# A nanobody against an archaeal proteasome assembly chaperone

The surface covered by this nanobody, on an archaeal protein of the proteasome assembly chaperone family, consisted mostly of loops, with smaller contributions from strands and a helix. It presented a mixture of hydrophobic side chains, charged groups and exposed backbone. Binding was never measured, and every structure and outcome described here was computed.

Target sequence: MIRGDTMEIVLEGKIKGKPKLIEGFPGLGLVGTIATEFLIEQLKAKPIGSITGSEIPPLVAVHDNKLVKPIGLFYAEKQNLLILHVISGIPGAENKIADLLVQKIKQWNVSEIISVESVAAPLLKKETKEGKGYYYCNNASCKKKMKALGLDELKEGIIMGVTGALMLKAKKLPLTCIFAETHTKLPDSKAAAKIIEVLNGYLDLKIDVKPLLKSAEEFEHKIKNLIQKATQASKTKDKKKLSYVG

Starting nanobody sequence: EVQLVESGGGLVQPGGSLRLSCAASGRTISTYFLAWYRQAPGKGRELVAGISSAGATLYADSVKGRFTISRDNAKNTLYLQMNSLRPEDTAVYYCAALRFYSGAVLLFDPEFFDYWGQGTLVTVSS

Folding the sequences together gives this model.
């Protein structure tokens, strides 16, 4: 039997029993990626594995003299949280990733999957700074907590990606989905901050979102400057459009 | 680079039917969210129907029960079957594709779509 193309996770450390798993795949505004990155930083979570397989893009990032894999698994020991951090989406692999996660949830005795995502919605008010949050829960305990945190239930819409696949596959395991409203394809640290605020209340984390909001302005400014420079450079040559892709 | 080309528009009487096609080239779009928009004279583009890579569909209230969106990933093509056509369905119809890997979509703002076709005119008139 040939096994060479099977998607898998290789653990490089030990975990406590009954962890919770937080996952966030890139989407509009990179909200899931930004939120999980900030969470890993604030909880000082350590790398503990990654997802491998032939469908994983053959890339790594270098950050602070360390390799950062496309889909990395991190562990926050004090909080007993597993955090799946995704730099690059993998179109077409959503069902395989969901199947792997369901398998590992059973193997590692994970007590809850928490999906953090963006939700695309129209601009309702020009001056509103406050983004709206939505939830989906497959259990009554989660629904009560989310209502108390001021989120609306996601009753209509299309849910894409690994989160959508997990909703179909995680029938008997508690699944909690948190969606933060975004209105932009550019990185949206304000929406990511909303995710962290909900996680604070849901998991009693007490994370200060001010550093995230401060870094967001610098990151957004840098992206705007790069777009301006690309636009100016293409006035005299063939235009090369800077593409925002999760 | 993805290019989208619509076809199948034309003149039709009220109560009639048309089938629009949108052929994609350059890349396979089987994992993309696909949509039909329309634009009547003097109005903005409005969503008609959308379909996810998994086949989940969404329709504007004005077309529910009359229009059917579908996709054929093997042919890299999106379709819109339009039945029981009315004069108010007169518009240029656009195919749109969104490379969106994760998250939820409550309302399909045209600004979120990555690729657009050139449009095909549908005229519903006696």
């Amino acid at each position: 039997m040939i096994r060479g193309d099977t998607m898998e996770i290789v653990l490089e450390g030990k975990i406590k029993g009954k962890p919770k798993l937080i996952e966030g795949f890139p989407g509009l505004g990179l909200v899931g990626t930004i939120a999980t990155e900030f969470l890993i930083e604030q909880l000082k979570a350590k790398p503990i594995g990654s997802i491998t397989g032939s469908e994983i893009p053959p890339l790594v990032a270098v950050h602070d003299n360390k390799l950062v894999k496309p889909i990395g698994l991190f562990y926050a020991e004090k909080q007993n949280l597993l955090i799946l951090h995704v730099i690059s989406g993998i179109p077409g692999a959503e069902n395989k990733i969901a199947d792997l996660l369901v398998q590992k949830i059973k193997q590692w005795n994970v007590s809850e999957i928490i999906s953090v995502e963006s939700v695309a919605a129209p601009l309702l008010k020009k001056e509103t700074k406050e983004g709206k949050g939505y939830y989906y829960c497959n259990n009554a305990s989660c629904k009560k907590k989310m209502k108390a945190l001021g989120l609306d239930e996601l009753k209509e819409g299309i849910i894409m990606g690994v989160t959508g696949a997990l909703m179909l596959k995680a029938k008997k395991l508690p699944l909690t989905c948190i969606f933060a409203e975004t209105h932009t394809k550019l990185p949206d640290s304000k929406a990511a901050a909303k995710i962290i605020e909900v996680l604070n209340g849901y998991l009693d984390l007490k994370i200060d979102v001010k550093p995230l909001l401060k870094s967001a302005e610098e990151f957004e400014h840098k992206i705007k400057n790069l777009i301006q420079k690309a636009t100016q450079a293409s006035k005299t040559k063939d235009k090369k459009k800077l593409s925002y892709v999760g | 680079e993805v290019q989208l080309v619509e076809s199948g528009g034309g003149l039709v009487q009220p109560g009639g039917s048309l089938r629009l096609s949108c052929a994609a080239s350059g890349r396979t779009i089987s994992t993309y969210f696909l949509a039909w928009y329309r634009q009547a004279p003097g109005k903005g583009r409005e969503l008609v129907a959308g379909i996810s890579s998994a086949g989940a569909t969404l329709y504007a209230d004005s077309v529910k029960g009359r229009f059917t969106i579908s996709r054929d990933n093997a042919k890299n093509t999106l379709y819109l079957q339009m039945n029981s056509l009315r004069p108010e369905d007169t518009a240029v119809y656009y195919c749109a594709a969104l490379r969106f890997y994760s998250g939820a979509v409550l309302l399909f703002d045209p600004e979120f779509f990555d690729y657009w076709g050139q449009g095909t005119l549908v005229t519903v008139s006696s």

Residues are numbered sequentially along each chain, without an antibody numbering scheme. Each round applied its mutations to the template, meaning the best design up to that point, and was judged against it.

## Round 1: F100I

F100, in the binder's third complementarity-determining region (CDR3), had no consistent contact with the target. Replacing it with isoleucine did not move predicted binding, and the template was kept. I100 lay against target L28 and M160, a reasonable setting for an aliphatic side chain, but these contacts brought no evident advantage.

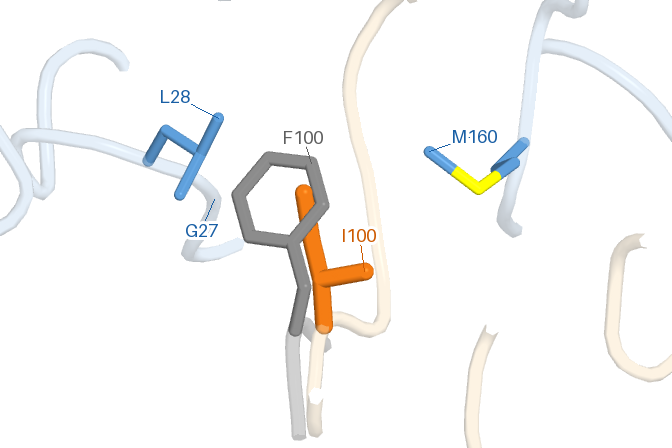
F100I near target G27, L28 and M160, with the old binder laid onto the new pose, the old side chain in gray, the new one in orange and target residues in blue. Dashes in these pictures mark polar contacts in a single prediction; the text follows the consensus of the predictions, so the two can differ.

## Round 2: L106I

L106 in CDR3 rested on target V119, Y134 and L154, and its backbone was hydrogen-bonded to that of A120. With isoleucine here, predicted binding stayed level, and leucine was retained. I106 touched the same hydrophobic residues, although the A120 bond was lost, as was the contact of binder F33 with target I158. The patch appeared to accept either isomer.

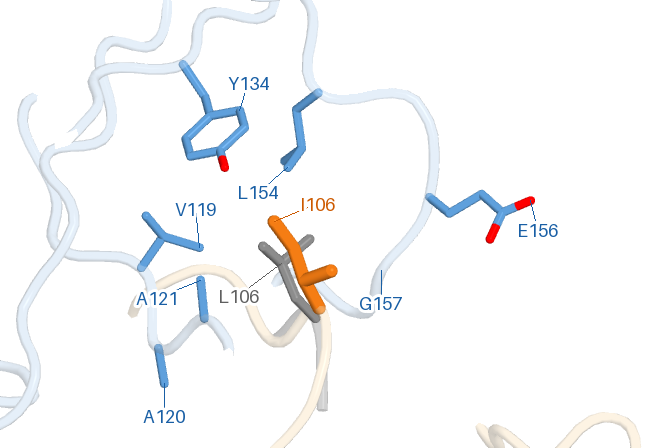
L106I beside target V119, A120, Y134 and L154.

## Round 3: F100H + D114Y

This round changed two CDR3 residues: F100, which lacked a steady partner, and D114, which formed a salt bridge with target K185. The computed verdict was an impaired binder, and the pair was discarded. The variant could not be placed reliably on the target. Tyrosine removed the charge that paired with the lysine, while histidine brought polarity near a hydrophobic patch, so either could have contributed.

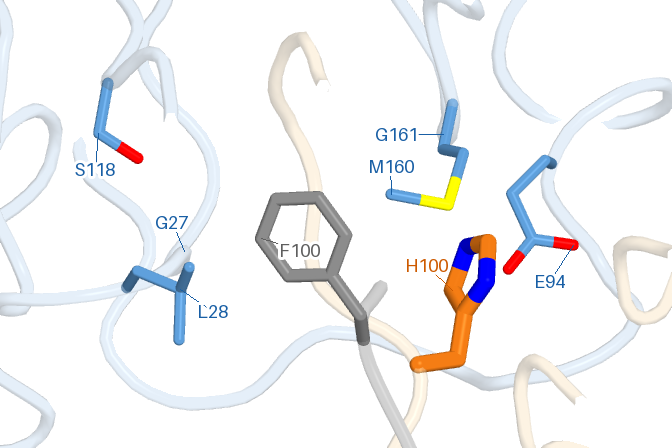
F100H with target G27, L28, M160 and G161.

## Round 4: G103S

G103 in CDR3 used its backbone to hydrogen-bond with target E117 and the main chain of M160. The serine variant was predicted to be a weaker binder than the template and was set aside. Its position on the target was uncertain. Glycine permits close approach and unusual backbone angles, and even a small side chain may have interfered with these.

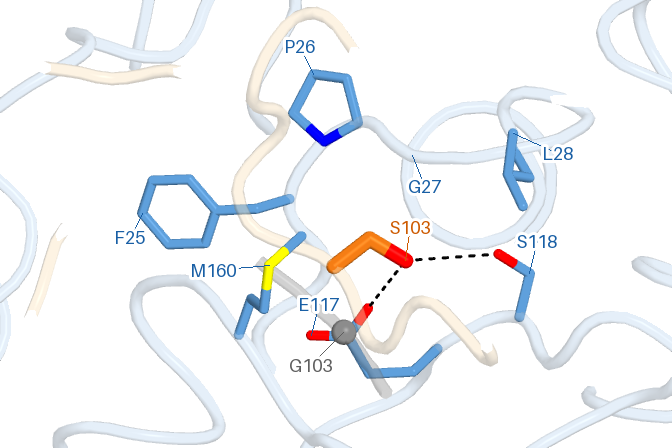
G103S among target L28, E117, S118 and M160.

## Round 5: D114Q

Binder D114, the salt-bridge partner of target K185, was now changed alone. D114Q was a predicted loss for binding, so aspartate stayed. No dependable model of the complex emerged. Glutamine can form hydrogen bonds but carries no charge, which suggested that polarity alone was insufficient here. Loss of the same charge may also have mattered in round 3.

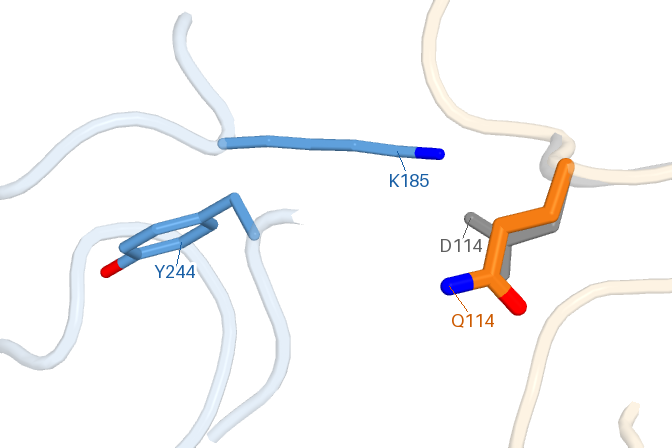
D114Q near target K185 and Y244, with the variant laid onto the earlier design's pose.

## Round 6: F33L + S102G

F33 in CDR1 leaned on target I158 and M160, while S102 in CDR3 touched target F25 and hydrogen-bonded to E117. With leucine and glycine in their respective places, the modelled interaction was disfavoured, and neither was kept. The binding geometry was unresolved. A smaller hydrophobic surface at 33 or the missing hydroxyl at 102 could have been responsible, but their effects were not separated.

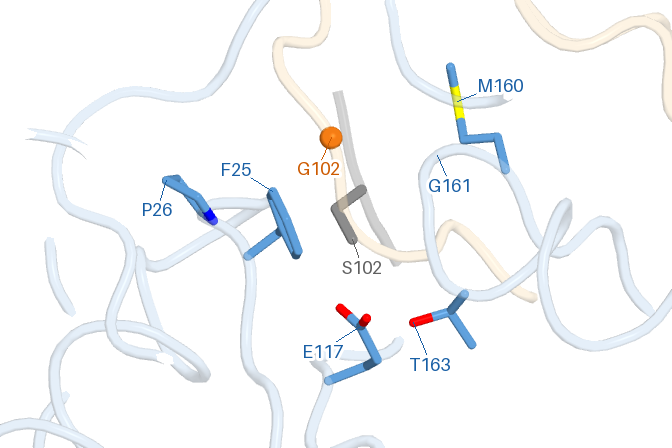
S102G beside target F25, P26 and E117.

## Round 7: S102F

Binder S102, lying against target F25 and bonded to E117, was next replaced by phenylalanine. The mutation severely impaired predicted binding and was dropped. No trustworthy arrangement of the two proteins was found. The ring could not supply serine's hydrogen bond and was probably too large for the space.

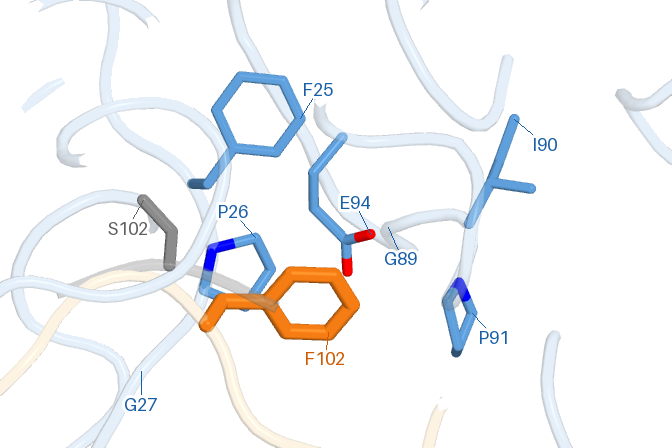
S102F with target F25, P26, I90, P91 and E94.

## Round 8: L107G + F108P

In CDR3, L107 touched target P122, and F108 had no lasting contact. With L107G + F108P, predicted binding rose, and this variant became the template.

G107 formed a main-chain hydrogen bond with target A120, which P108 just grazed. Elsewhere, binder A56 met target I158 and binder L106 met target A121, while binder T31 left target P91. A flexible glycine followed by a constrained proline may have helped the loop turn close to the target backbone, although neither mutation was tested alone.

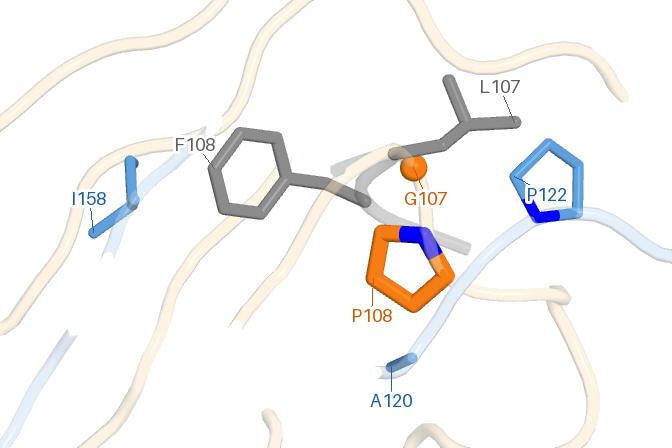
L107G + F108P near target A120, P122 and I158.

## Round 9: S52D

In the new template, S52 of CDR2 sat against target I158 and M160. The aspartate variant was computed to be a greatly impaired binder and went no further. It could not be positioned with confidence. A likely cause was the cost of stripping water from a carboxylate beside hydrophobic residues that offered no compensating charge.

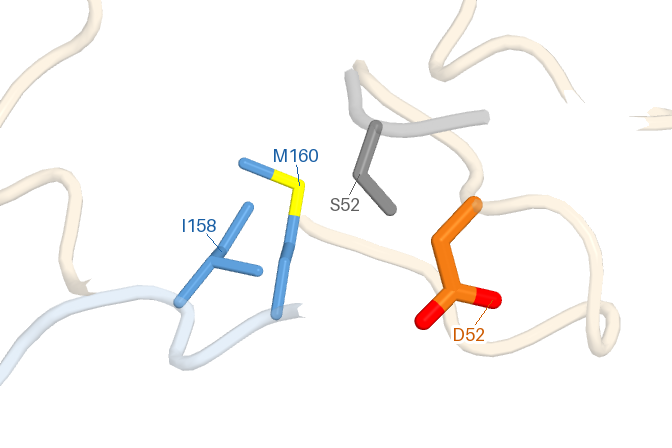
S52D beside target I158 and M160.

## Round 10: S102I

Binder S102 still hydrogen-bonded to target E117 in this template. The isoleucine variant was predicted to be a far weaker binder, so serine remained. Its contacts could not be assigned reliably. Like phenylalanine, isoleucine added bulk and removed the hydroxyl, and together the results pointed to a confined site suited to a small polar residue.

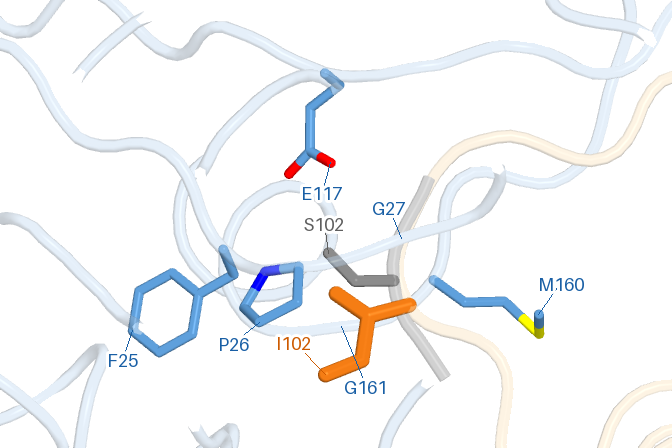
S102I among target F25, E117, M160 and G161.

## Round 11: G103I

Binder G103, with its backbone bonds to target E117 and M160, was changed to isoleucine. The modelled interaction was strongly disfavoured, and glycine was retained. No well-defined complex resulted. The penalty exceeded that for serine on the earlier template, as might be expected if a larger, branched side chain pushed the backbone further from its partners.

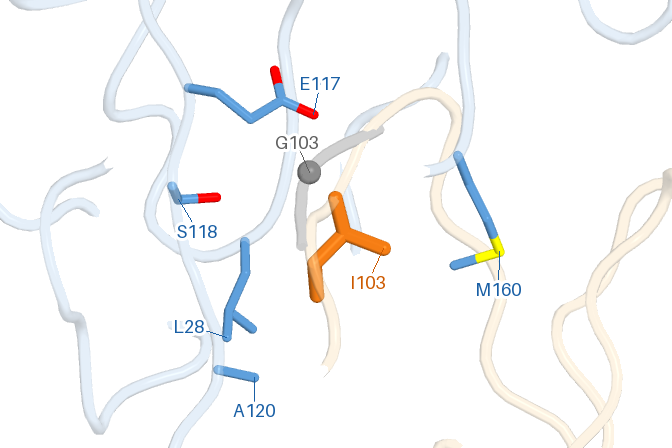
G103I with target E117, S118, A120 and M160.

## Round 12: F112L

F112 in CDR3 spread across target L28, A120 and the stretch from T182 to K185. F112L was a predicted gain for binding and joined the template.

L112 touched target T184, and its backbone made a hydrogen bond to K185 that had been present in the starting design but absent from the preceding template. Binder P108 also settled against target A120. The smaller side chain may have let the loop seat better, outweighing the ring's broader contact.

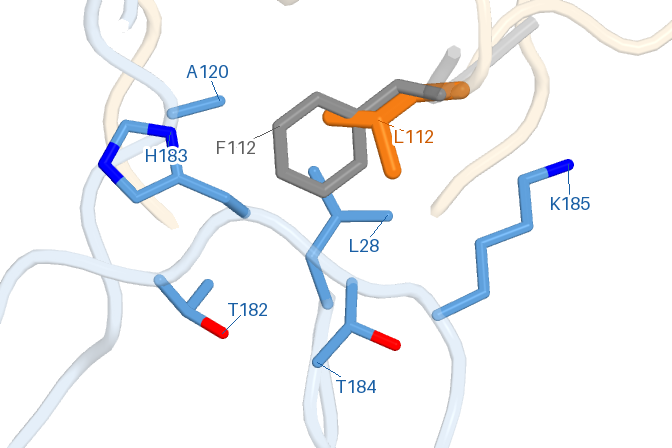
F112L near target L28, A120, H183, T184 and K185.

## Round 13: A104L + V105M

A104 in CDR3 touched target V119 and F179 and made main-chain hydrogen bonds with S118 and A120. Its neighbour V105 was similarly bonded to target I158. A104L + V105M left predicted binding essentially unchanged and was not carried forward.

The backbone bonds survived. L104 additionally reached target Y134, L154 and G157, and M105 touched A120. Binder F100 and D109 gained contacts with target A120 and P122, respectively, but binder L106 lost L154. The added bulk may partly have redistributed packing that was already adequate.

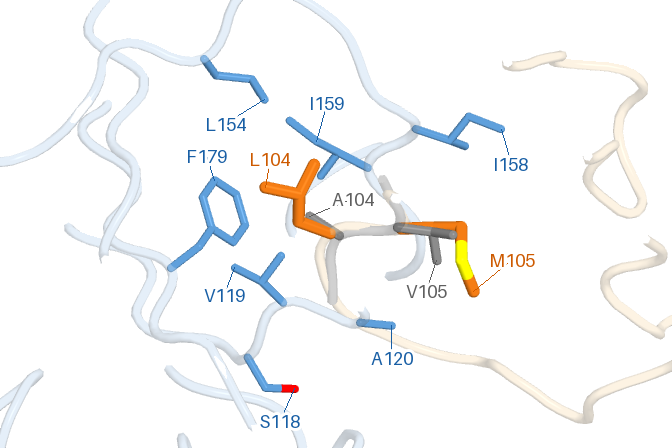
A104L + V105M beside target V119, A120, L154, I158 and F179.

## Round 14: Y101M

Y101 in CDR3 contacted target F25, G89, I90, P91 and E94 and hydrogen-bonded to the I90 backbone. With methionine, computed binding held level, and the template kept tyrosine. M101 touched only P91. The contacts did not explain why giving up the rest cost so little.

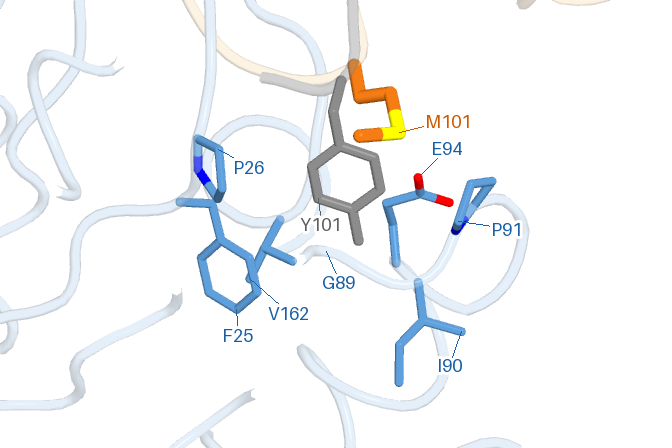
Y101M with target F25, G89, I90, P91 and E94.

## Round 15: F100L

By this stage, binder F100 rested on target L28 and M160. The leucine variant was predicted to be an improved binder and became the template.

L100 kept those partners and added target G27, while binder L112 gained contact with target L28. Leucine may have fitted this patch more closely than the flat ring did. Isoleucine had been neutral in round 1, a difference that could reflect either its branching or the earlier template.

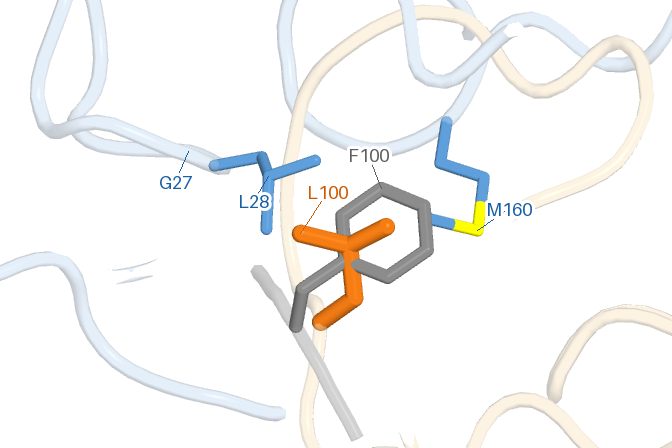
F100L beside target G27, L28 and M160.

## Round 16: G103L + D109W

Binder G103 made its backbone bonds to target E117 and M160. D109, also in CDR3, touched target L123 and hydrogen-bonded to its backbone and to H183. The G103L + D109W variant was predicted to bind far more weakly than the template and was discarded. It had no reliable placement on the target. Crowding at 103 would fit the earlier substitutions there, but tryptophan also removed a hydrogen-bonding carboxylate, so the loss could not be assigned to either alone.

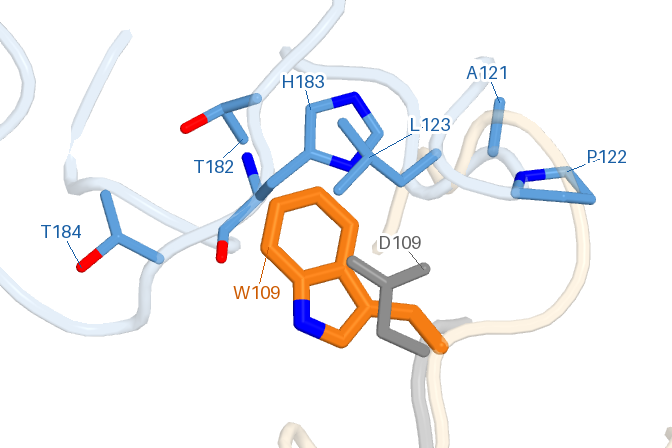
D109W near target P122, L123 and H183, with the variant laid onto the earlier design's pose.

## The final design: F100L + L107G + F108P + F112L

The best design was the template from round 15. It was predicted to bind far better than the starting nanobody, with moderate confidence in the modelled interface.

Final nanobody sequence: EVQLVESGGGLVQPGGSLRLSCAASGRTISTYFLAWYRQAPGKGRELVAGISSAGATLYADSVKGRFTISRDNAKNTLYLQMNSLRPEDTAVYYCAALRLYSGAVLGPDPELFDYWGQGTLVTVSS

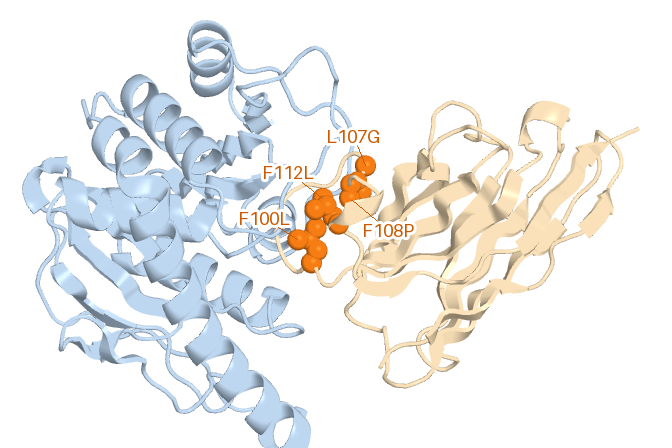
The whole final complex, with the target in pale blue, the binder in pale orange and side chains that differ from the start as orange spheres.

## What this target wants from a binder

The predictions favoured an interface carried by CDR3, whose backbone from 103 to 107 hydrogen-bonded to target E117, S118, A120, I158 and M160. Glycine was preferred at binder position 103, serine at 102 beside target E117, and a negative charge at 114 opposite target K185. The glycine–proline pair at 107 and 108 was favoured as a unit.

Around this core, leucine was preferred to phenylalanine at binder positions 100 and 112, both near target L28. Either leucine or isoleucine at 106 suited the target patch of V119, Y134 and L154. Binder positions 101, 104 and 105 tolerated the hydrophobic replacements tried, without benefit.

The predictions argued against adding a side chain at 103, placing a bulky hydrophobic residue at 102, removing the charge at 114, or putting aspartate at 52 beside target I158 and M160. Overall, they appeared to reward a close fit of the loop more than additional side-chain contact.